The binder covers a largely helical surface near the C-terminal end of its target, nucleoside 2-deoxyribosyltransferase from Desulfopila aestuarii. Aromatic and aliphatic side chains run along this surface, interspersed with charged ones, and a short strand lies at one end. All structures and binding outcomes here come from computational prediction, not from experiment.

Target sequence: MIKYMTSTLQAVYIYLGGNHKDQSSWREDFDKQLGVANISSTIPPLISINPFKRSINEKSADDIVARDMAILKDNRLKYVVLNSIDSFGSHSTGTASEMIIANYLKKPVITVINNSEENKAGWIHPFTQKFSSFIAHNLYDAVAWIVMDMKLNTEHRSLMEKISDFAAVYIPSIDDNYPFK

Starting binder: HEMTLKELAEAMVKPLGFDFKEFIKRFKSYGSKANKKSLKKMAKKFEKLEEEMDELLKKALKKS

Predicted complex (target, then binder):
């Protein structure tokens, strides 16, 4: 019986910013990649937040900005992914603002750009270089970076707690044993 | 044939070490400054994880 749970595996949220007007289904593609990553039992569930799935009752720029800021500030939101596949890291004003805000909140920004093998030496906007924690060439690489970062930070605690819990359970000769009398 | 805590811990940590090496191999060739900094930071986190695992195993062995 595994009653002494490890630390709470609270879901980790990922903000999906960047181009919202292109016809790409990139947020759905990203969610599919998260589904693959969430099969792993060693990291917390990863859930995306699409800021453009908003209620139509938000009518002013002030309301939209306030809501986006509240989402970015939430402790459960740990990563920001910015899609710049069509722009080589040149962001709209909104996307650039999200990048800078996330950096000041000390939340990693993963910028996805179209930088194929033929374009590896291509120019990347200096602000994107400065404020991105990682620059991915596709959505799979963005998810891979997040998963590895989670494994190195959360997986360590999970491994230590799993080892402790397993040791307590694995000593079957002490099922009736009280360690301290 | 009893599995020791050390053997169990190594079996759980070994896949992460292989995953990390494959991750580094995949992204080492991408020369952006952000990516180089990211990979160095991750390498330090992995080294710290190995040190903490060694301490955990030492504590477990002293209790046995």
């Amino acid at each position: 019986m595994i009653k002494y749970m490890t630390s709470t595996l609270q879901a980790v949220y990922i903000y999906l910013g960047g181009n919202h007007k292109d016809q790409s289904s990139w947020r759905e593609d990203f969610d599919k990649q998260l589904g693959v990553a969430n099969i792993s039992s060693t990291i917390p569930p990863l859930i995306s937040i699409n800021p453009f799935k908003r209620s139509i009752n938000e009518k002013s720029a002030d309301d939209i900005v306030a809501r986006d800021m509240a989402i970015l500030k939430d402790n459960r939101l740990k990563y920001v992914v910015l899609n710049s596949i069509d722009s080589f890291g040149s962001h709209s004003t909104g996307t650039a603002s999200e990048m800078i805000i996330a950096n000041y909140l000390k939340k990693p920004v993963i910028t996805v750009i179209n930088n194929s093998e033929e374009n590896k030496a291509g120019w990347i906007h200096p602000f994107t270089q400065k404020f991105s924690s990682f620059i991915a060439h596709n959505l799979y690489d963005a998810v891979a970076w997040i998963v590895m970062d989670m494994k190195l930070n959360t997986e360590h605690r999970s491994l230590m707690e799993k080892i402790s819990d397993f040791a307590a359970v694995y000593i079957p000769s002490i099922d009736d044993n009280y360690p301290f009398k | 044939h009893e599995m020791t805590l050390k053997e169990l811990a190594e079996a759980m940590v070994k896949p992460l070490g292989f995953d990390f090496k494959e991750f580094i191999k995949r992204f080492k060739s991408y020369g952006s400054k952000a990516n180089k900094k990211s990979l160095k930071k991750m390498a330090k986190k992995f080294e710290k994880l190995e040190e903490e695992m060694d301490e955990l195993l030492k504590k477990a062995l002293k209790k046995s």

The 64-residue binder has two helices joined by a loop. Residues numbered up to 64 are the binder's, and those above 100 are the target's. Each variant is made from the baseline, the best design so far, and compared with it.

## Variant 1: the loop and helix 2

Engineered into the starting design, Y30->S/M53->S is predicted to tighten binding. In the loop, Y30 rests against the target's H137, whereas S30 has no lasting contact. In helix 2, S53 keeps methionine's contact with M160 but loses I163. These losses do not explain the gain, and neither edit can be credited alone. Both enter the baseline.

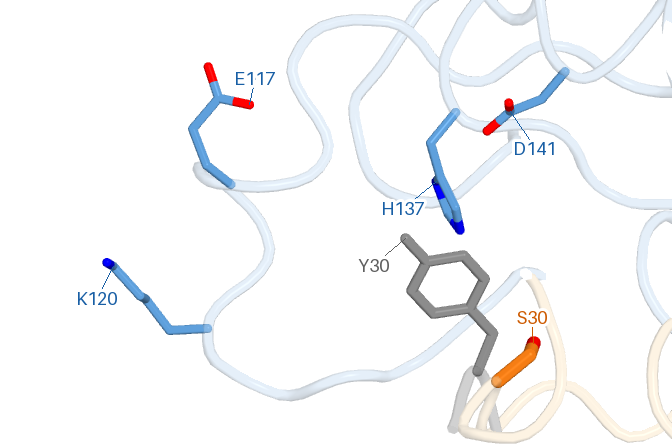
Y30->S near target E117, K120, H137 and D141, with the old side chain gray, the new one orange and target residues blue. Throughout, dashed lines are the polar contacts of just the one model drawn; a bond that most other predictions lack is treated as absent in the text.

## Variant 2: positions 8 and 27

L8->S/F27->L probably binds more loosely than the baseline in the model. Both helix 1 positions keep their partners: F166 for residue 8, F134 and D141 for residue 27. Nearby, S38 gains a hydrogen bond to the S133 backbone, but K33 and A34 lose their backbone bonds to Q129, and A34 leaves I135. Smaller side chains may support the interface less well. The baseline stays.

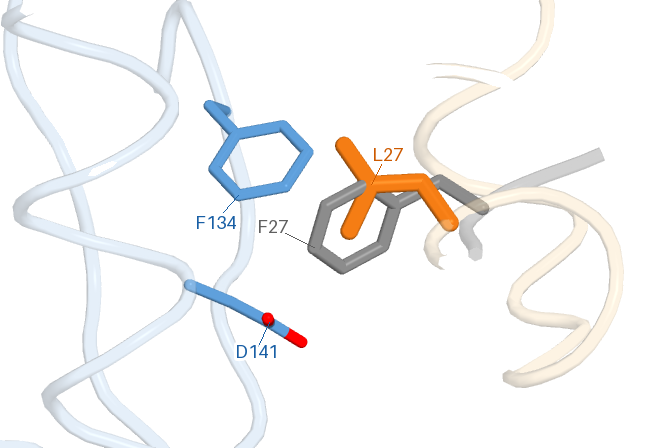
F27->L beside target F134 and D141.

## Variant 3: along helix 1

Against the target, L8->V/M12->Q/L16->Y is predicted to perform far worse than the baseline. The original residues lie against F166 (L8), K162 and I163 (M12), and K151 (L16). The variant cannot be placed reliably, so its contacts are unknown and the responsible edit is unclear. None is kept.

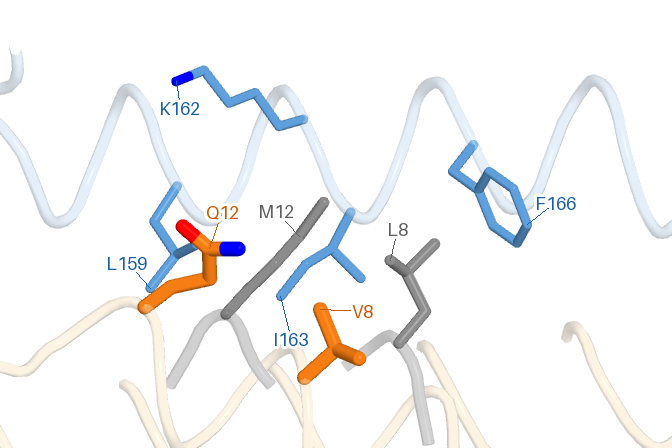
M12->Q and L8->V, laid onto the earlier pose, with target L159, K162, I163 and F166.

## Variant 4: helix 2 and the tail

With K45->R/K63->A/S64->Q, the complex is expected to be about as stable as before. Arginine keeps the positive charge, the salt bridge to D149 and the contact with L152, though it loses lysine's hydrogen bond to N153. Tail positions 63 and 64 have no persistent contact before or after. The baseline is unchanged.

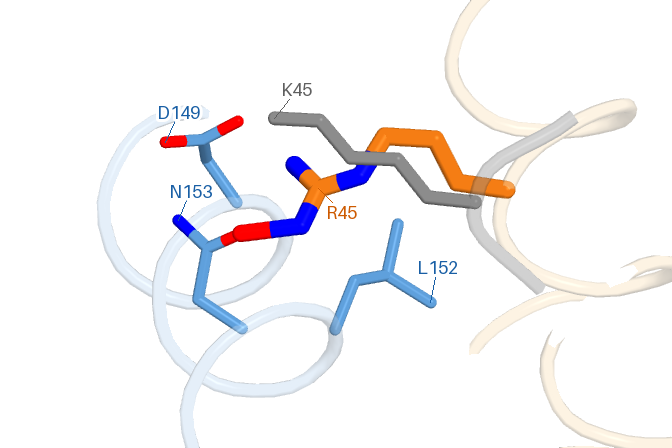
K45->R with target D149, L152 and N153.

## Variant 5: position 12

Incorporating M12->R is predicted to boost affinity. M12 lies against K162 and I163, while R12 has no stable partner. The binder shifts: L16 moves from K151 to F166 and D19 gains M148 and V169, while A34 leaves I135 and F46 leaves L152. The benefit belongs to this edit, but may come through the new placement rather than a direct arginine contact. R12 is carried forward.

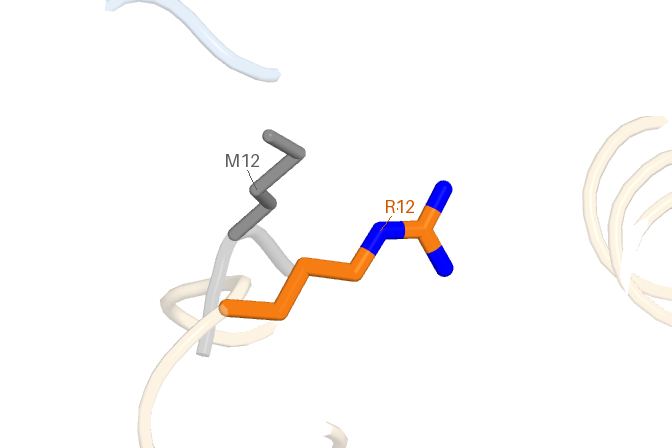
M12->R, with the old binder laid onto the new pose and no target residue close enough to draw.

## Variant 6: positions 16 and 42

Put simply, L16->F/M42->Y makes the modelled binder stick far less tightly. In the baseline, L16 touches I163 and F166, and M42 in helix 2 nestles among W145, M148, D149 and L152. No dependable binding arrangement emerges for the variant. Rigid rings may fit poorly where aliphatic chains sit, though this pair does not separate the two sites. Both edits are dropped.

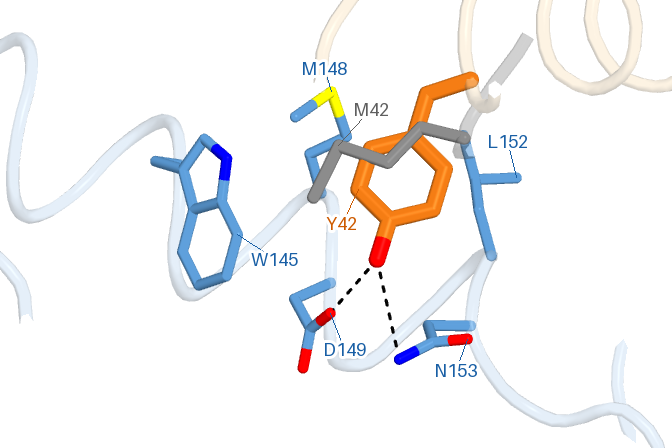
M42->Y among target W145, M148, D149, L152 and N153.

## Variant 7: along helix 2

Built into the baseline, K33->F/F46->T/E52->P is predicted to loosen binding greatly. K33 lies against Q129 and bonds to it through its backbone, F46 meets F166, and E52 touches L159. The variant's position on the target is uncertain. Proline lacks the backbone NH that a helix needs, making it a plausible cause, but losing the F46 ring or changing K33 could also matter. The baseline stands.

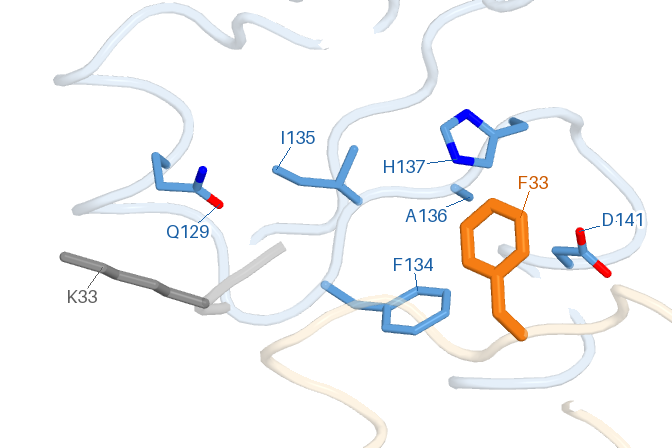
K33->F, laid onto the earlier pose, near target Q129, F134, I135, H137 and D141.

## Variant 8: positions 19 and 32

D19->W/S32->Y is probably far looser than the baseline, by prediction. D19 in helix 1 forms a salt bridge with K151, bonds to the Y170 backbone and touches M148 and V169. S32 in the loop hydrogen-bonds to Q129. The model finds no convincing placement for the variant, perhaps because large rings cannot reproduce these compact polar links. Neither edit is kept.

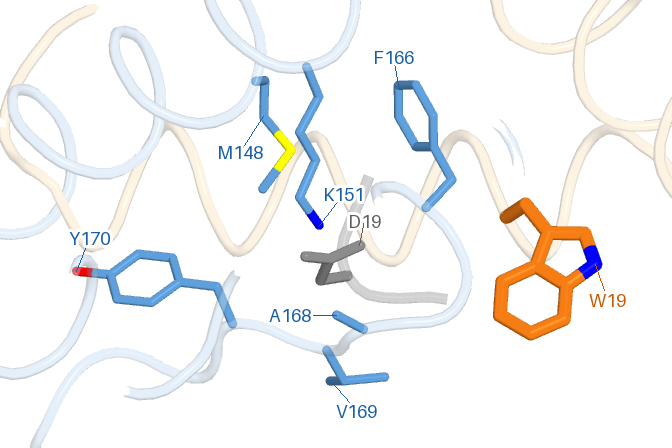
D19->W, laid onto the earlier pose, near target M148, K151, F166, V169 and Y170.

## Variant 9: positions 23 and 52

F23->M/E52->F fares far worse than the baseline in the prediction. F23 in helix 1 spans F134, A144, W145 and M148, whereas methionine retains only M148. F52 loses glutamate's contact with L159. The binder shifts, gaining contacts through F20, I24 and F27 but breaking the D19 salt bridge to K151. The broad F23 ring may be hard to replace, although its effect is not isolated. The baseline stays.

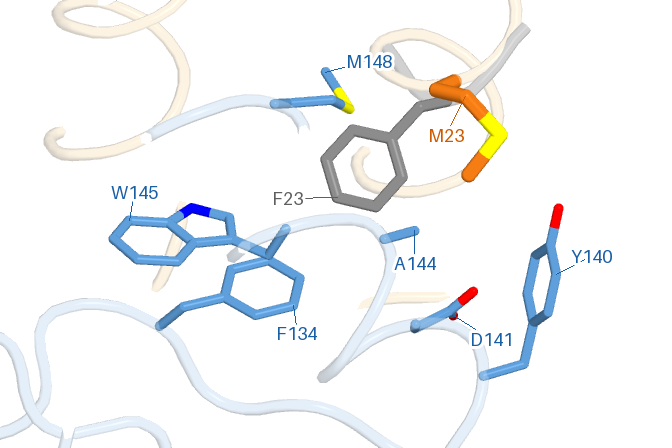
F23->M with target F134, A144, W145 and M148.

## Variant 10: positions 23 and 27

If the binder acquires F23->M/F27->K, the complex is expected to be far less stable. These phenylalanines sit one turn apart and together cover F134, D141, A144, W145 and M148. Lysine could in principle pair with D141, but no trustworthy arrangement results. Removing both rings plausibly dismantles a hydrophobic cluster. Both phenylalanines remain.

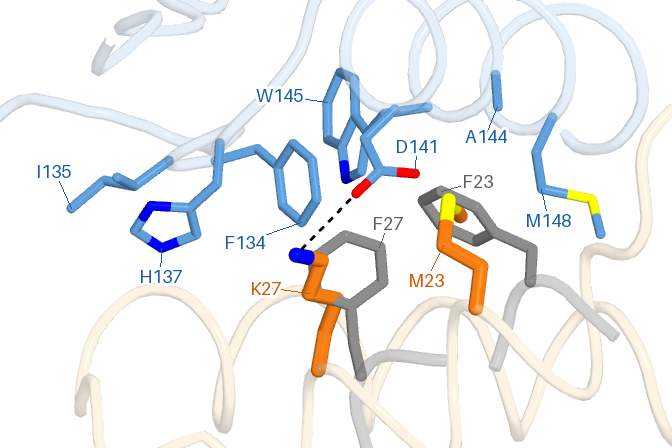
F23->M and F27->K near target F134, D141, A144, W145 and M148.

## Variant 11: position 42

Incorporating M42->F is predicted to reduce affinity sharply. Methionine fits among W145, M148, D149 and L152, while the phenylalanine variant cannot be positioned with confidence. This edit suffices for the loss, and echoes the tyrosine in variant 6. Hydrophobicity alone is apparently not enough: the site seems to need a slender, flexible chain. M42 stays.

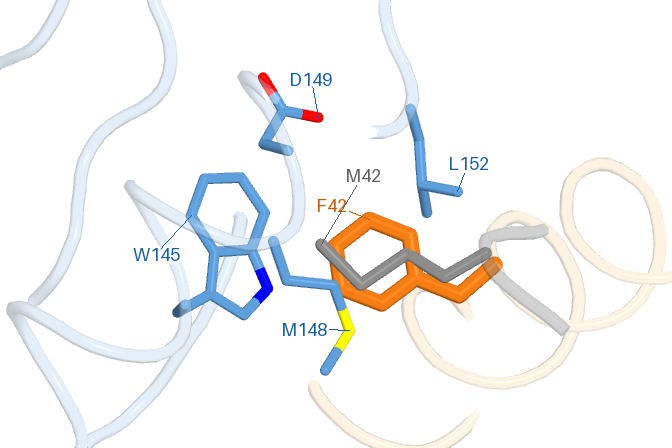
M42->F among target W145, M148, D149 and L152.

## Variant 12: positions 20, 37 and 48

F20->L/K37->R/K48->F makes the binder hold on more tightly in the model. L20 in helix 1 keeps M148 but gives up F166. In helix 2, K37 has no regular partner, whereas R37 hydrogen-bonds to the backbone of Q129, K130 and S132. Arginine's several hydrogen donors suit such a cluster of carbonyls. Position 48 makes no lasting contact either way.

The binder shifts again: R12 gains a salt bridge to E155, L5 reaches F166 and L16 returns to K151, while D19 leaves V169 and Y170. The new polar links may explain the gain, but no edit is isolated. All three join the baseline.

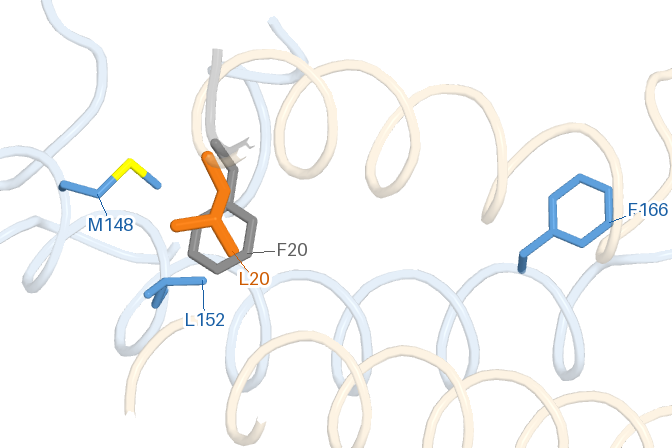
F20->L near target M148, L152 and F166.

## Variant 13: positions 27 and 35

Engineered into the baseline, F27->H/N35->M is predicted to weaken binding greatly. F27 rests on F134 and D141. N35, early in helix 2, touches F134 and I135 and hydrogen-bonds to the I135 backbone. The variant has no reliable placement. Histidine is more polar than phenylalanine, and methionine lacks asparagine's bonding amide, so either could loosen the hold on the strand. Both are dropped.

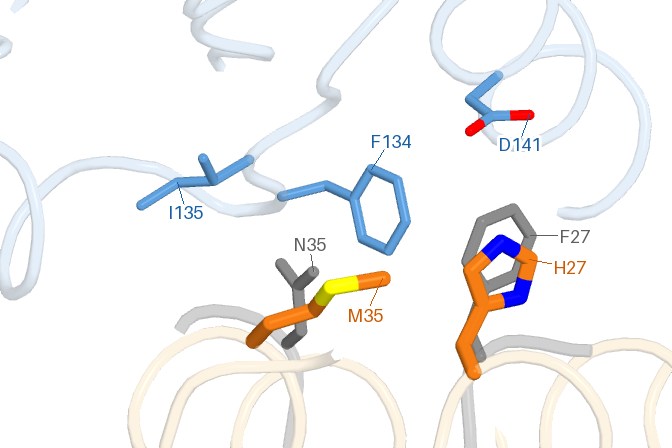
N35->M and F27->H, laid onto the earlier pose, with target F134, I135 and D141.

## Variant 14: position 56

L56->E is probably far looser than the baseline, according to the model. Late in helix 2, leucine sits against M160 and I163, whereas glutamate loses both and touches L159 instead. Farther away, F23 gains F134 and A34 gains Q129, while R26 leaves Y140. A charged carboxylate likely suits this nonpolar patch poorly. L56 is retained.

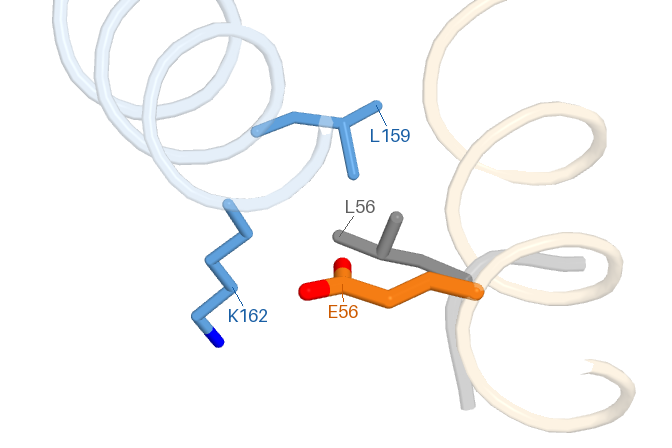
L56->E, with the old binder laid onto the new pose, near target L159 and K162.

## Variant 15: positions 52 and 60

Against the target, E52->D/A60->V is predicted to perform worse than the baseline. E52 hydrogen-bonds to H156 and touches M160, but the shorter aspartate only grazes L159. V60 reaches F166 and Y170, where alanine has no steady partner, and L57 gains F166 as L56 loses M160. The added contacts do not yield a net gain, possibly because position 52 needs glutamate's reach. The baseline stays.

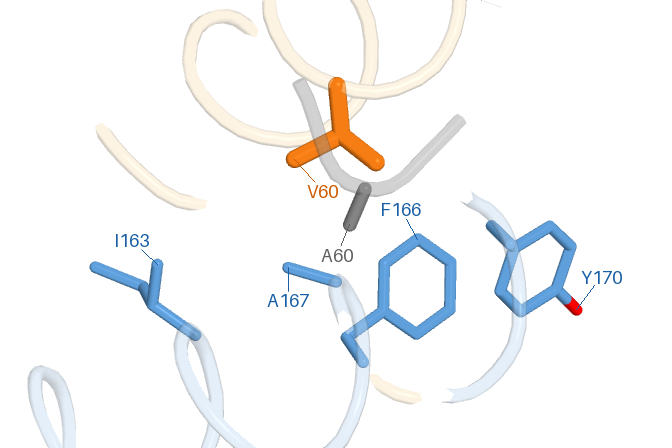
A60->V near target I163, F166, A167 and Y170.

## Variant 16: positions 8 and 15

With L8->D/P15->N, the complex is expected to be more stable. After the earlier shifts, L8 no longer holds a target contact, and D8 forms a salt bridge with K162. Position 15 has no consistent partner as either residue, though removing proline may steady helix 1. Either change could contribute, and both are carried forward.

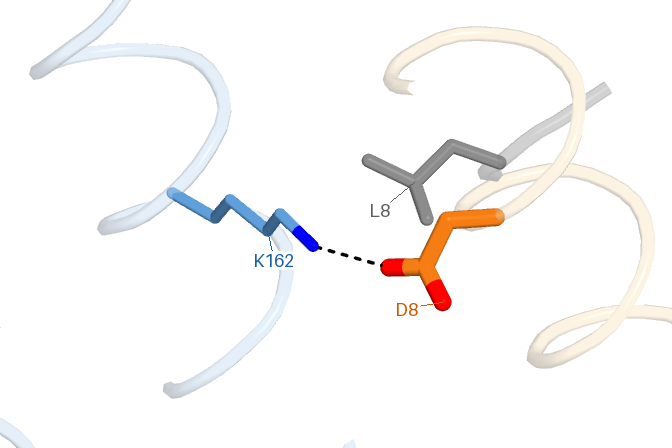
L8->D beside target K162, with the old binder laid onto the new pose.

## Variant 17: positions 49 and 64

Incorporating L49->T/S64->H is predicted to reduce affinity greatly. Position 49 in helix 2 touches H156 before and after, and H64 adds contacts with F166 and Y170 that serine lacks. The contacts alone do not explain the loss. Threonine offers less nonpolar surface than leucine and favors helices less, which may matter. The baseline is unchanged.

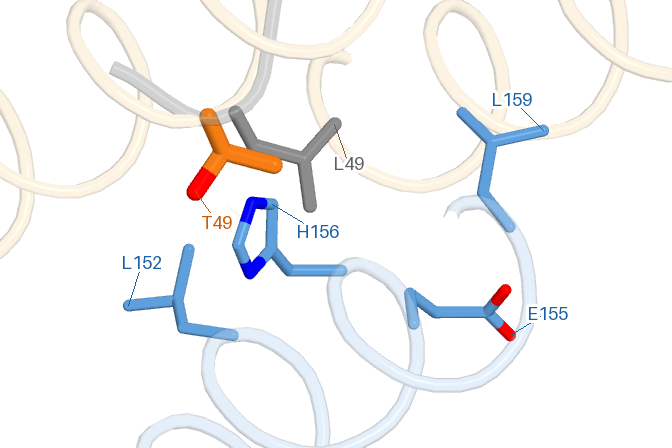
L49->T near target L152, E155, H156 and L159.

## Variant 18: position 64

Put simply, S64->H leaves the modelled binder sticking about as well as before. Unlike serine, histidine touches F166, Y170 and I171 and bonds to the Y170 backbone, yet brings no clear benefit and is not kept. Its neutrality here points to L49->T as the likely cause of the loss in variant 17.

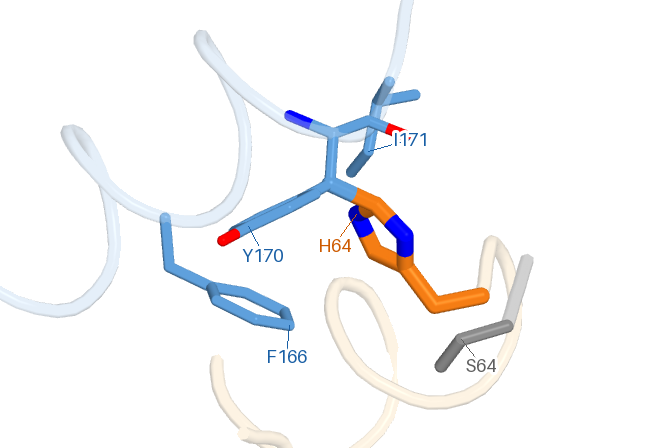
S64->H with target F166, Y170 and I171.

## What the target favors

The best design is variant 16, carrying L8->D/M12->R/P15->N/F20->L/Y30->S/K37->R/K48->F/M53->S. It is predicted to bind far better than the start, with a confidently modelled interface.

Final binder: HEMTLKEDAEARVKNLGFDLKEFIKRFKSSGSKANKRSLKKMAKKFEFLEEESDELLKKALKKS

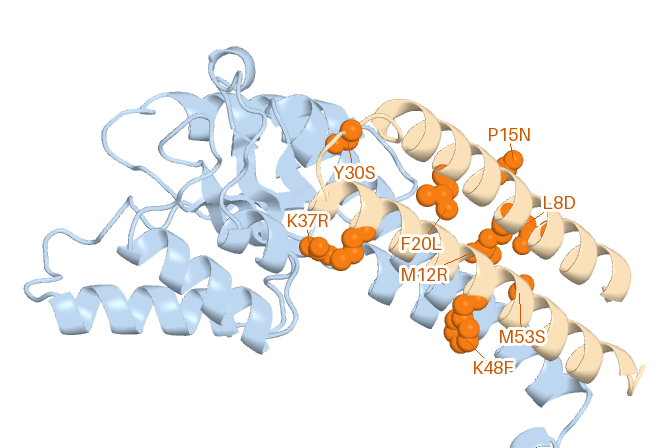
The final complex, with the target pale blue, the binder pale orange and side chains that differ from the start as orange spheres.

The predictions favor a hydrophobic center with closely matched shapes: flexible methionine at binder position 42 among target W145, M148, D149 and L152, leucine at 56 against M160 and I163, and probably leucine at 49 against H156. They also favor keeping phenylalanine at 23 and 27, over the patch formed by F134, A144, W145 and M148, though these positions only change alongside others.

Around that center, the favored design pairs complementary charges, binder first: D8 with K162, R12 with E155, D19 with K151, R26 with D141 and K45 with D149, where arginine also appears acceptable. Hydrogen bonds from binder N35, R37 and S38 hold the target backbone in and before the strand, while S32 bonds to Q129 and E52 to H156. Most of these links are not tested singly.

The predictions argue against aromatic rings at 42, a negative charge at 56 and probably threonine at 49. With less certainty, they discourage replacing the rings at 23 and 27, or the polar residues at 19, 32, 35 and 52. Extra contacts from the binder's tail bring no clear predicted gain.